# Mutating an antibody Fv against an AsnC-like helix-turn-helix protein

The target is an AsnC-like helix-turn-helix protein from Hyphomicrobiales: MEFRYHPVRVRETREGTRFRIGRLTAIYSGDAEDVSHLVDRTYDYASPRELRWHLAERFAMPVAAVTLSGL

The starting Fv, numbered sequentially along each chain, is: VH: QVQLVQSGAEVKKPGSSVKVSCKASGGTFSVASYSWVRQAPGQGLEYLGYIFARFGLTNYNEKFKGRVTITADKSTSTAYMELSSLRSEDTAVYYCARSEVGPRGPRGPFGVWGQGTMVTVSS VL: DVVMTQSPLSLPVTLGQPASISCRSSQSLDDEMGRRYLNWFQQRPGQSPRRLIYKVSNRSSGVPDRFSGSGSGTDFTLKISRVEAEDVGVYYCMQDLNGLATFGQGTKLEIK

Co-folded model of the target and the binder:
Amino acid sequence: MEFRYHPVRVRETREGTRFRIGRLTAIYSGDAEDVSHLVDRTYDYASPRELRWHLAERFAMPVAAVTLSGL
Amino acid sequence: QVQLVQSGAEVKKPGSSVKVSCKASGGTFSVASYSWVRQAPGQGLEYLGYIFARFGLTNYNEKFKGRVTITADKSTSTAYMELSSLRSEDTAVYYCARSEVGPRGPRGPFGVWGQGTMVTVSS
Amino acid sequence: DVVMTQSPLSLPVTLGQPASISCRSSQSLDDEMGRRYLNWFQQRPGQSPRRLIYKVSNRSSGVPDRFSGSGSGTDFTLKISRVEAEDVGVYYCMQDLNGLATFGQGTKLEIK
């Protein structure tokens, strides 16, 4: 399952890029759906990898089944 | 406040199929996953699989090798589990359980359970 | 498959005394972010299972604070600080690290 995210409030740190989610889109079966309301958009993610694990947990799927693309 | 109400008990012959329903009331059906767990008489809990209702995304325990199909009907807020090619060892209570997805922190798996549906497979 | 092993399988306890149930997984339940995918369920006689604890130590709503969970990696513990008569039943640990859950065998808690 693919998710495309638009990062906002992007900050560069020594540990990498921090950001919040401005928009999140799920891509499945050829359709695209805005699912921004299914995540906490006030949370500061430490990395895209943290977001990937977060989405895997929220949608109860293996992390290997989650594909991310930053916009 | 969310409740899960399952269909009634069933008696089936070997080789047939059973379809158990799980109707959700309260809460939002599409922002949850629905899992199926069974319990043979006097035995522990065994996981069958789930559906995430919004996307129709399913995942199944490989043990059931295409014998299980989990579906959801958003218009009736009902999840279904169908088990085919029934055997006597499939005699069990079948539970549905709901895991909520939401924007506010972790909710954890299987927060709400149905009452269970007894399926008896006998000659 | 992740195998979950509970001990003891039978736990007779004197009313008002503490109880402890162990759960061991065949592989670490930690993700790379330090999240731990271990949950506890209670099944009272004749009832559906009920979630007690998720993510090792988070009590579900309506669960008394005498229930607590701890552990990391492959070793986890459920504790009941003072056993009450209503605590009789079977307790299951369950992992959900990769979205396909597996349960421990269950621990039957009985009052002596």
């Amino acid at each position: 399952m693919e998710f495309r995210y638009h990062p906002v409030r992007v900050r560069e740190t020594r540990e990498g890029t921090r950001f919040r989610i401005g928009r999140l889109t799920a891509i499945y079966s050829g359709d695209a759906e805005d699912v921004s309301h299914l995540v906490d958009r006030t949370y500061d993610y430490a990395s895209p990898r943290e977001l990937r694990w977060h989405l895997a947990e929220r949608f109860a799927m293996p992390v290997a089944a989650v594909t991310l693309s930053g916009l | 406040q969310v409740q899960l109400v399952q269909s009634g008990a069933e008696v089936k012959k070997p080789g047939s199929s059973v379809k158990v329903s799980c109707k959700a009331s309260g809460g939002t059906f599409s922002v949850a996953s629905y899992s199926w767990v069974r319990q043979a008489p006097g035995q522990g809990l065994e996981y069958l699989g789930y559906i995430f209702a919004r996307f129709g995304l399913t995942n199944y325990n490989e043990k059931f090798k295409g014998r299980v199909t989990i579906t959801a009907d958003k218009s009736t807020s009902t999840a279904y589990m169908e088990l085919s090619s029934l055997r006597s060892e499939d005699t069990a209570v079948y539970y549905c359980a709901r895991s909520e997805v939401g924007p506010r922190g972790p909710r954890g798996p299987f927060g709400v359970w149905g009452q269970g549906t007894m399926v008896t497979v006998s000659s | 498959d992740v195998v979950m092993t509970q001990s003891p399988l039978s736990l007779p306890v004197t009313l008002g005394q503490p109880a402890s149930i162990s759960c061991r997984s065949s592989q670490s339940l930690d993700d790379e972010m330090g999240r731990r995918y271990l949950n506890w369920f209670q099944q009272r006689p004749g009832q559906s299972p009920r979630r007690l604890i998720y993510k090792v130590s988070n009590r579900s709503s309506g669960v008394p604070d005498r229930f607590s969970g701890s552990g990391s990696g492959t070793d986890f513990t459920l504790k009941i600080s003072r056993v009450e008569a209503e605590d009789v039943g079977v307790y299951y640990c369950m992992q959900d690290l990769n979205g396909l859950a597996t349960f421990g065998q269950g621990t039957k808690l009985e009052i002596k």

Every structure and change in binding described here is a computational prediction, not a laboratory observation.

## The VH and VL loops

Step 1 pairs VH N59->F in CDR-H2 with VL K55->N in CDR-L2, and underperforms the starting sequence in silico. Neither Fv can be placed reliably on the target, so contacts cannot explain the difference.

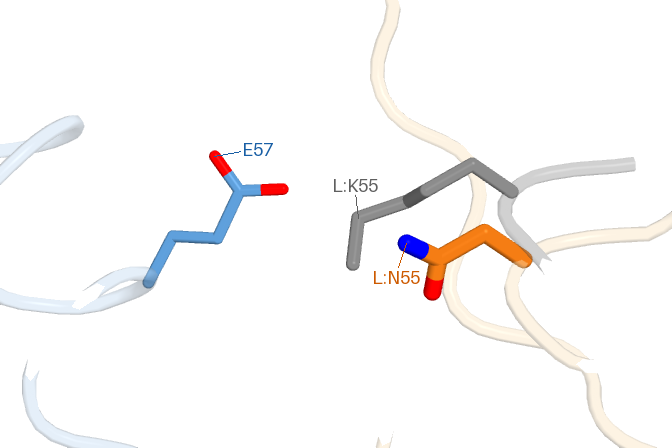
VL K55->N is shown near target E57, with the old side chain gray, the new one orange and the target blue. Each close-up shows one of several predicted models, with close polar atoms joined by dashes; the text follows the consensus of the predictions, so the two can differ.

In step 2, VH V101->Y in CDR-H3 and VL M33->N in CDR-L1 give a predicted loss. The binding geometry remains uncertain, as does the cause.

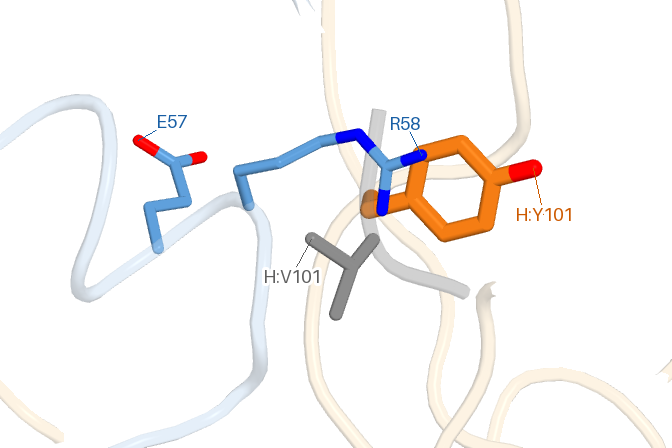
VH V101->Y is overlaid beside target E57 and R58.

Step 3 combines VH P103->D, VL D31->W and VL N98->L, and is predicted to impair binding. There is still no dependable interface to interpret, and the start remains the parent sequence.

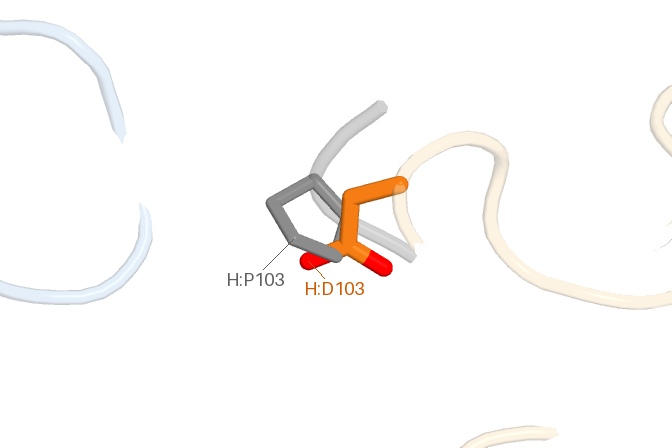
VH P103->D is overlaid, with no target residue near enough to draw.

## Around target residues 53 to 62

Step 4 makes VH R54->L and VH L57->N in CDR-H2, for a predicted gain. The Fv now has a credible placement, with VH L54 grazing target Y28, E33 and L38, and VH N57 lightly touching target F59, A60 and M61. Leucine may suit this partly nonpolar surface better than arginine, while asparagine offers hydrogen bonding, but such faint contacts credit neither mutation alone. Both enter the parent sequence.

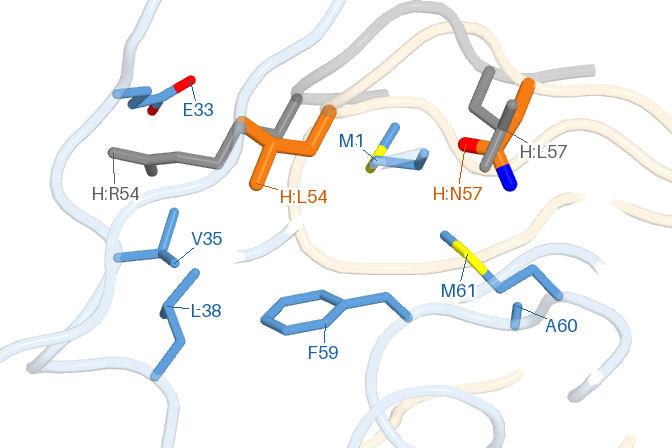
VH R54->L and VH L57->N appear with target E33, L38, F59, A60 and M61.

With VH Y50->R and VH P103->L, step 5 is less likely to bind, by the model. VH R50 keeps the tyrosine's hydrogen bond to the backbone of target A60 but loses its packing there. VH P103 makes a backbone hydrogen bond with target D40, whereas leucine only brushes target R58. Either loss could matter.

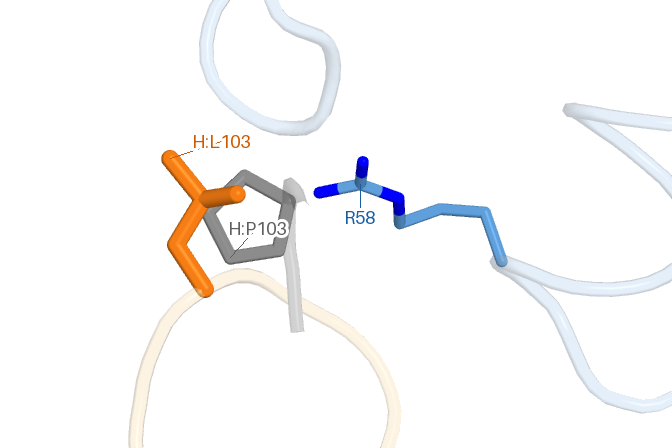
VH P103->L is overlaid next to target R58.

Step 6, VL R35->N with VL N98->H, brings a large predicted loss. In the parent sequence, VL R35 forms a salt bridge with target E57 and a hydrogen bond to the backbone of target W53, while VL N98 just reaches target P62. The variant has no reliable placement. Losing the arginine is the likelier cause, since asparagine has neither its charge nor its reach.

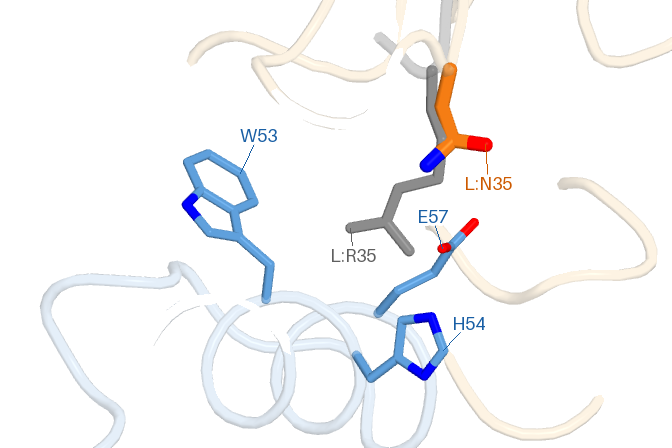
VL R35->N is overlaid beside target W53, H54 and E57.

Step 7 introduces VH V31->D, VH V101->S and VH G102->S, and outperforms the parent sequence in silico. VH position 31 trades packing against target L38 for a salt bridge with target R58. VH S101 still rests against that arginine and adds hydrogen bonds to its backbone and side chain, while VH S102 gives up the glycine's backbone hydrogen bond to it. Elsewhere, VH N57 bonds to the backbone of target F59, and VH P103 settles against target L38 and R58. Better polar pairing around target R58 may explain the gain, and all three mutations carry forward.

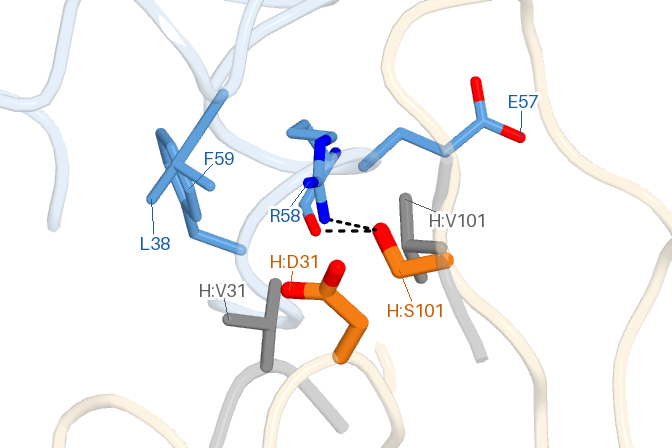
VH V101->S and VH V31->D appear with target L38, E57, R58 and F59.

## CDR-L1 and the target helix

Step 8 applies VH S102->D, VL M33->Y and VL Y37->S, and is predicted to impair binding. VL Y33 covers target R49, E50 and W53 as methionine does, but VL S37 loses the tyrosine's light touch on target W53 and E57. VH D102 makes only glancing contacts. VH D31 exchanges its salt bridge for contacts with target H37 and L38, and VH F52 leaves target A60.

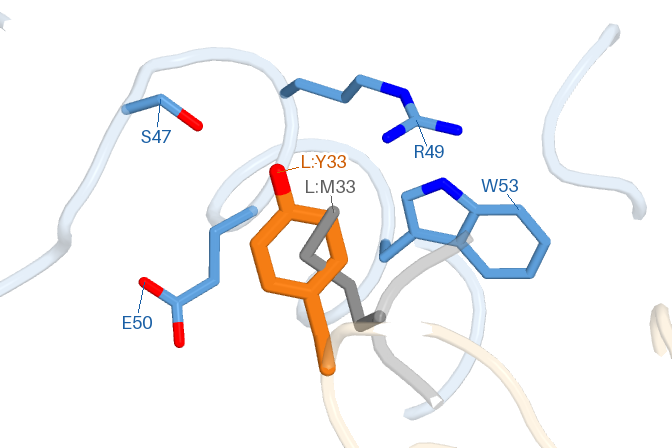
VL M33->Y is shown among target S47, R49, E50 and W53.

Step 9 makes only VL M33->Y and VL Y37->S, and underperforms the parent sequence in silico. This pair is therefore unfavorable even without the VH mutation. VL Y33 adds a hydrogen bond to the backbone of target E50, but VL S37 makes no lasting contact, and target R58 loses its salt bridge with VH D31 and its side-chain hydrogen bond with VH S101. Mutations in VL can apparently disturb contacts made by VH.

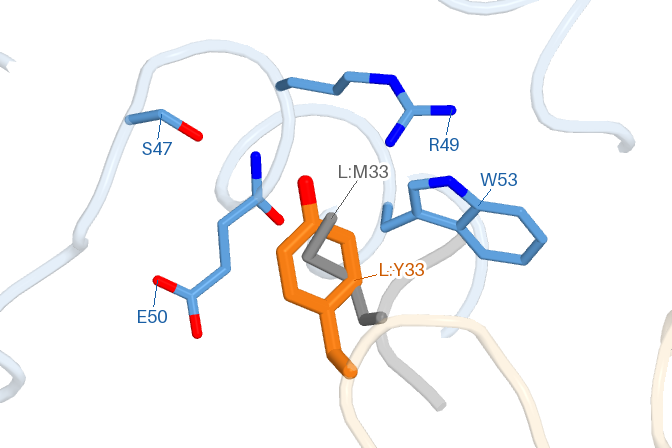
Target S47, R49, E50 and W53 are drawn around VL M33->Y.

In step 10, VH S33->I, VH L54->I and VL D31->Y produce a predicted loss. The isoleucines pack more closely against target A60 and L38, respectively. However, VL Y31 only skims target W53, where aspartate sits snugly, and VH N57 loses its hydrogen bond to the backbone of target A60. These losses may outweigh the added packing.

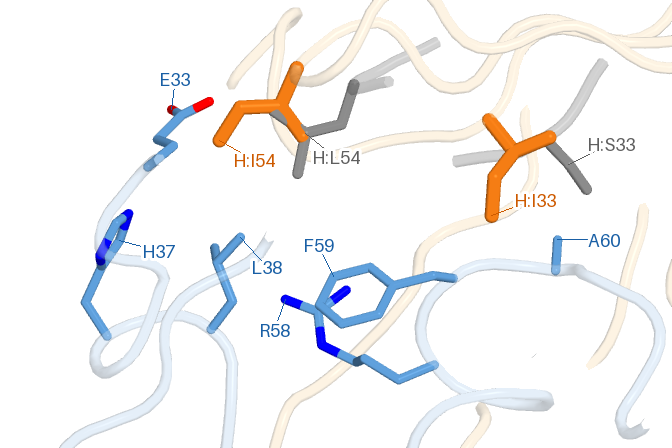
VH L54->I and VH S33->I appear with target E33, L38, F59 and A60.

Step 11 joins VH S33->P to VL R35->Y and is far less likely to bind, by the model. Proline gains packing against target A60, but the neutral tyrosine cannot keep the salt bridge with target E57 and only grazes target Y43, E50 and H54. The Fv shifts, and VH N57 loses its hydrogen bonds to the target backbone. Either the missing charge or a stiffer CDR-H1 could be responsible.

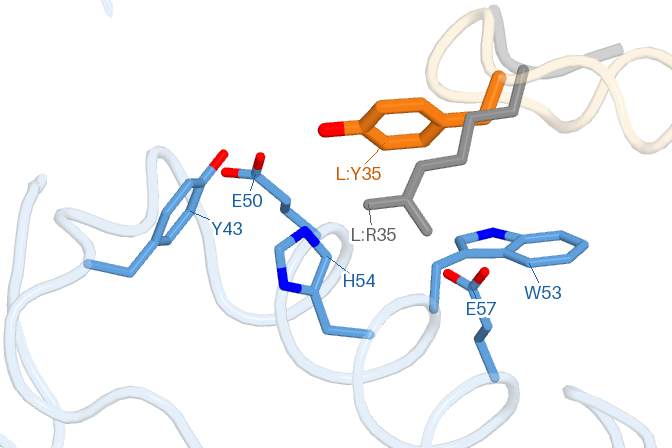
VL R35->Y is shown with target Y43, E50, W53, H54 and E57.

VH S102->E and VL R35->Q, in step 12, are predicted to impair binding. Neither new side chain holds a contact, so the light touch on target R58 and the salt bridge with target E57 both disappear. VH D31 also loses its salt bridge. Glutamine is long and polar, which suggests that these properties alone cannot replace arginine.

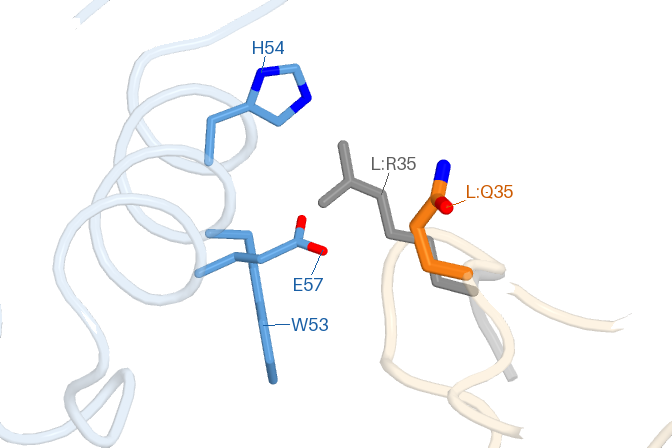
VL R35->Q is drawn beside target W53, H54 and E57.

## CDR-H2, CDR-H3 and their neighbors

Step 13 combines VH F55->G, VL R35->N and VL Y37->H, and greatly underperforms in silico. In the parent sequence, VH F55 nestles among target M1, A26, Y28, V35 and F59, a largely hydrophobic patch that glycine cannot fill. The charge facing target E57 is removed as well, and together these changes may explain why the variant cannot be placed reliably.

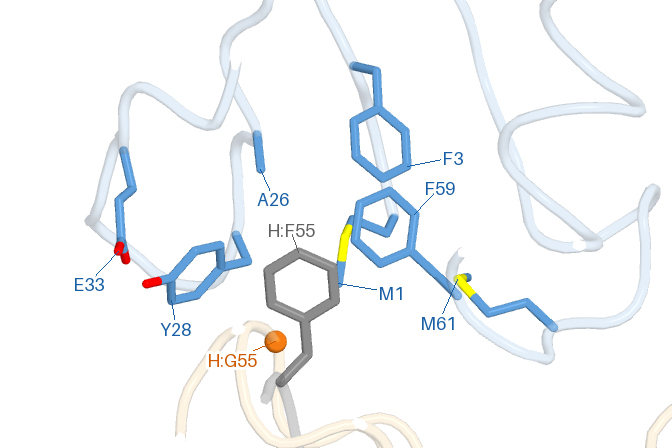
VH F55->G appears among target M1, A26, Y28, E33 and F59.

Step 14 makes VH F52->L, VL M33->Y and VL G34->R, for a large predicted loss. Before mutation, VH F52 lies against target F59 and A60, VL M33 lies along the target helix, and VL G34 makes no lasting contact. The variant's geometry is uncertain, so lost aromatic packing and crowding at the former glycine are only possibilities.

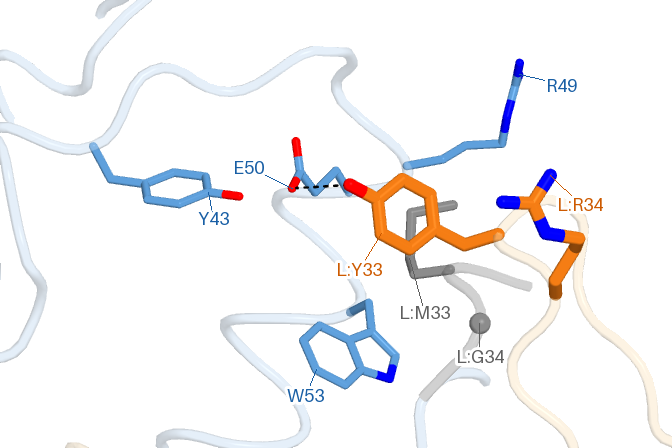
VL M33->Y and VL G34->R appear with target Y43, R49, E50 and W53.

In step 15, VH Y50->F, VH P103->Q and VL K55->E are predicted to impair binding severely. Phenylalanine lacks the hydroxyl for bonding to the backbone of target A60, and glutamine replaces a proline seated against target L38, V39 and R58. Glutamate reverses the charge of a lysine paired with target E57. No trustworthy placement remains, and each mutation could contribute.

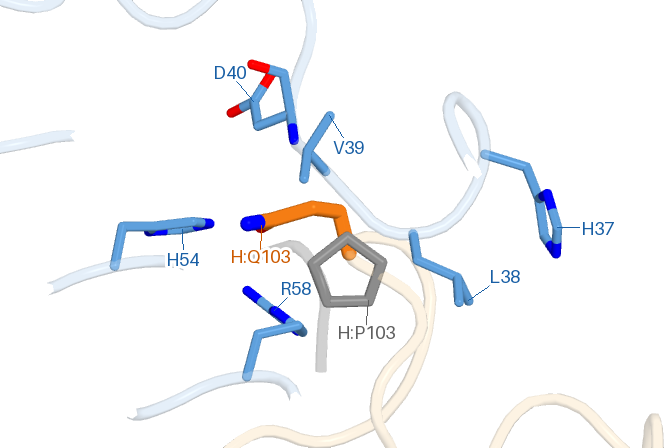
VH P103->Q is shown with target L38, V39, D40 and R58.

Step 16 pairs VH S33->N with VH S101->V and is predicted to improve binding greatly. Valine gives up the serine's hydrogen bonds to target R58 but packs more broadly, against target L38, R58 and F59. VH N33, like the serine it replaces, makes only faint contact. The Fv shifts: VH D31 swaps its salt bridge for a hydrogen bond to target H37 and packing against target L38, and VH F52 leaves target A60 and meets target M1. Nonpolar packing may be worth more here than the polar bonds, although neither mutation is tested alone. Both are kept. Since valine is the starting residue, the gain in step 7 need not have come from VH S101.

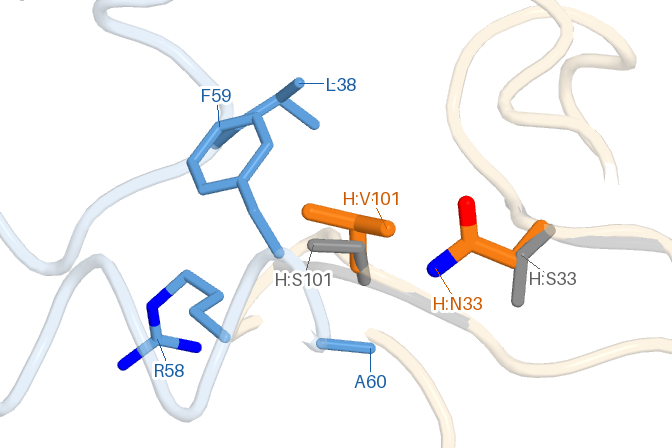
VH S101->V and VH S33->N are overlaid beside target L38, R58, F59 and A60.

## The whole interface

The best design is that of step 16, which far outperforms the start in silico. It carries VH V31->D, S33->N, R54->L, L57->N and G102->S, with VL unchanged: VH: QVQLVQSGAEVKKPGSSVKVSCKASGGTFSDANYSWVRQAPGQGLEYLGYIFALFGNTNYNEKFKGRVTITADKSTSTAYMELSSLRSEDTAVYYCARSEVSPRGPRGPFGVWGQGTMVTVSS VL: DVVMTQSPLSLPVTLGQPASISCRSSQSLDDEMGRRYLNWFQQRPGQSPRRLIYKVSNRSSGVPDRFSGSGSGTDFTLKISRVEAEDVGVYYCMQDLNGLATFGQGTKLEIK

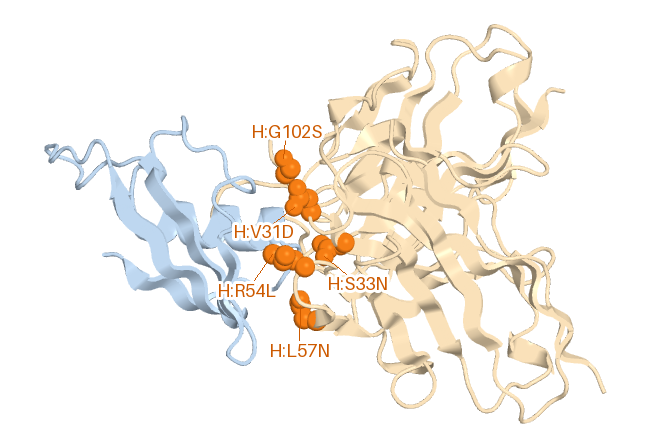
The whole final complex shows the target in pale blue, the Fv in pale orange and side chains that differ from the start as orange spheres.

In VH, the predictions favor aromatic and nonpolar packing: VH F55 on the target strands around A26 and Y28, VH F52 against target M1 and F59, and compact VH V101 and P103 beside target L38. Hydrogen-bonding side chains complement them, with VH Y50 reaching the backbone of target A60 and VH D31 meeting target H37. Leucine and asparagine are favored as a pair at VH positions 54 and 57.

In VL, they favor charges that complement the target helix. VL R35 and K55 supply long, positive side chains near target E57, VL E32 pairs with target R49, and VL D31 and M33 lie against target W53.

The predictions argue against replacing VL R35, VL K55, VL M33, VL Y37 or VH P103, or removing the CDR-H2 aromatic rings. Every variant that does so underperforms in silico, though always alongside other mutations, so the role of each position remains an inference.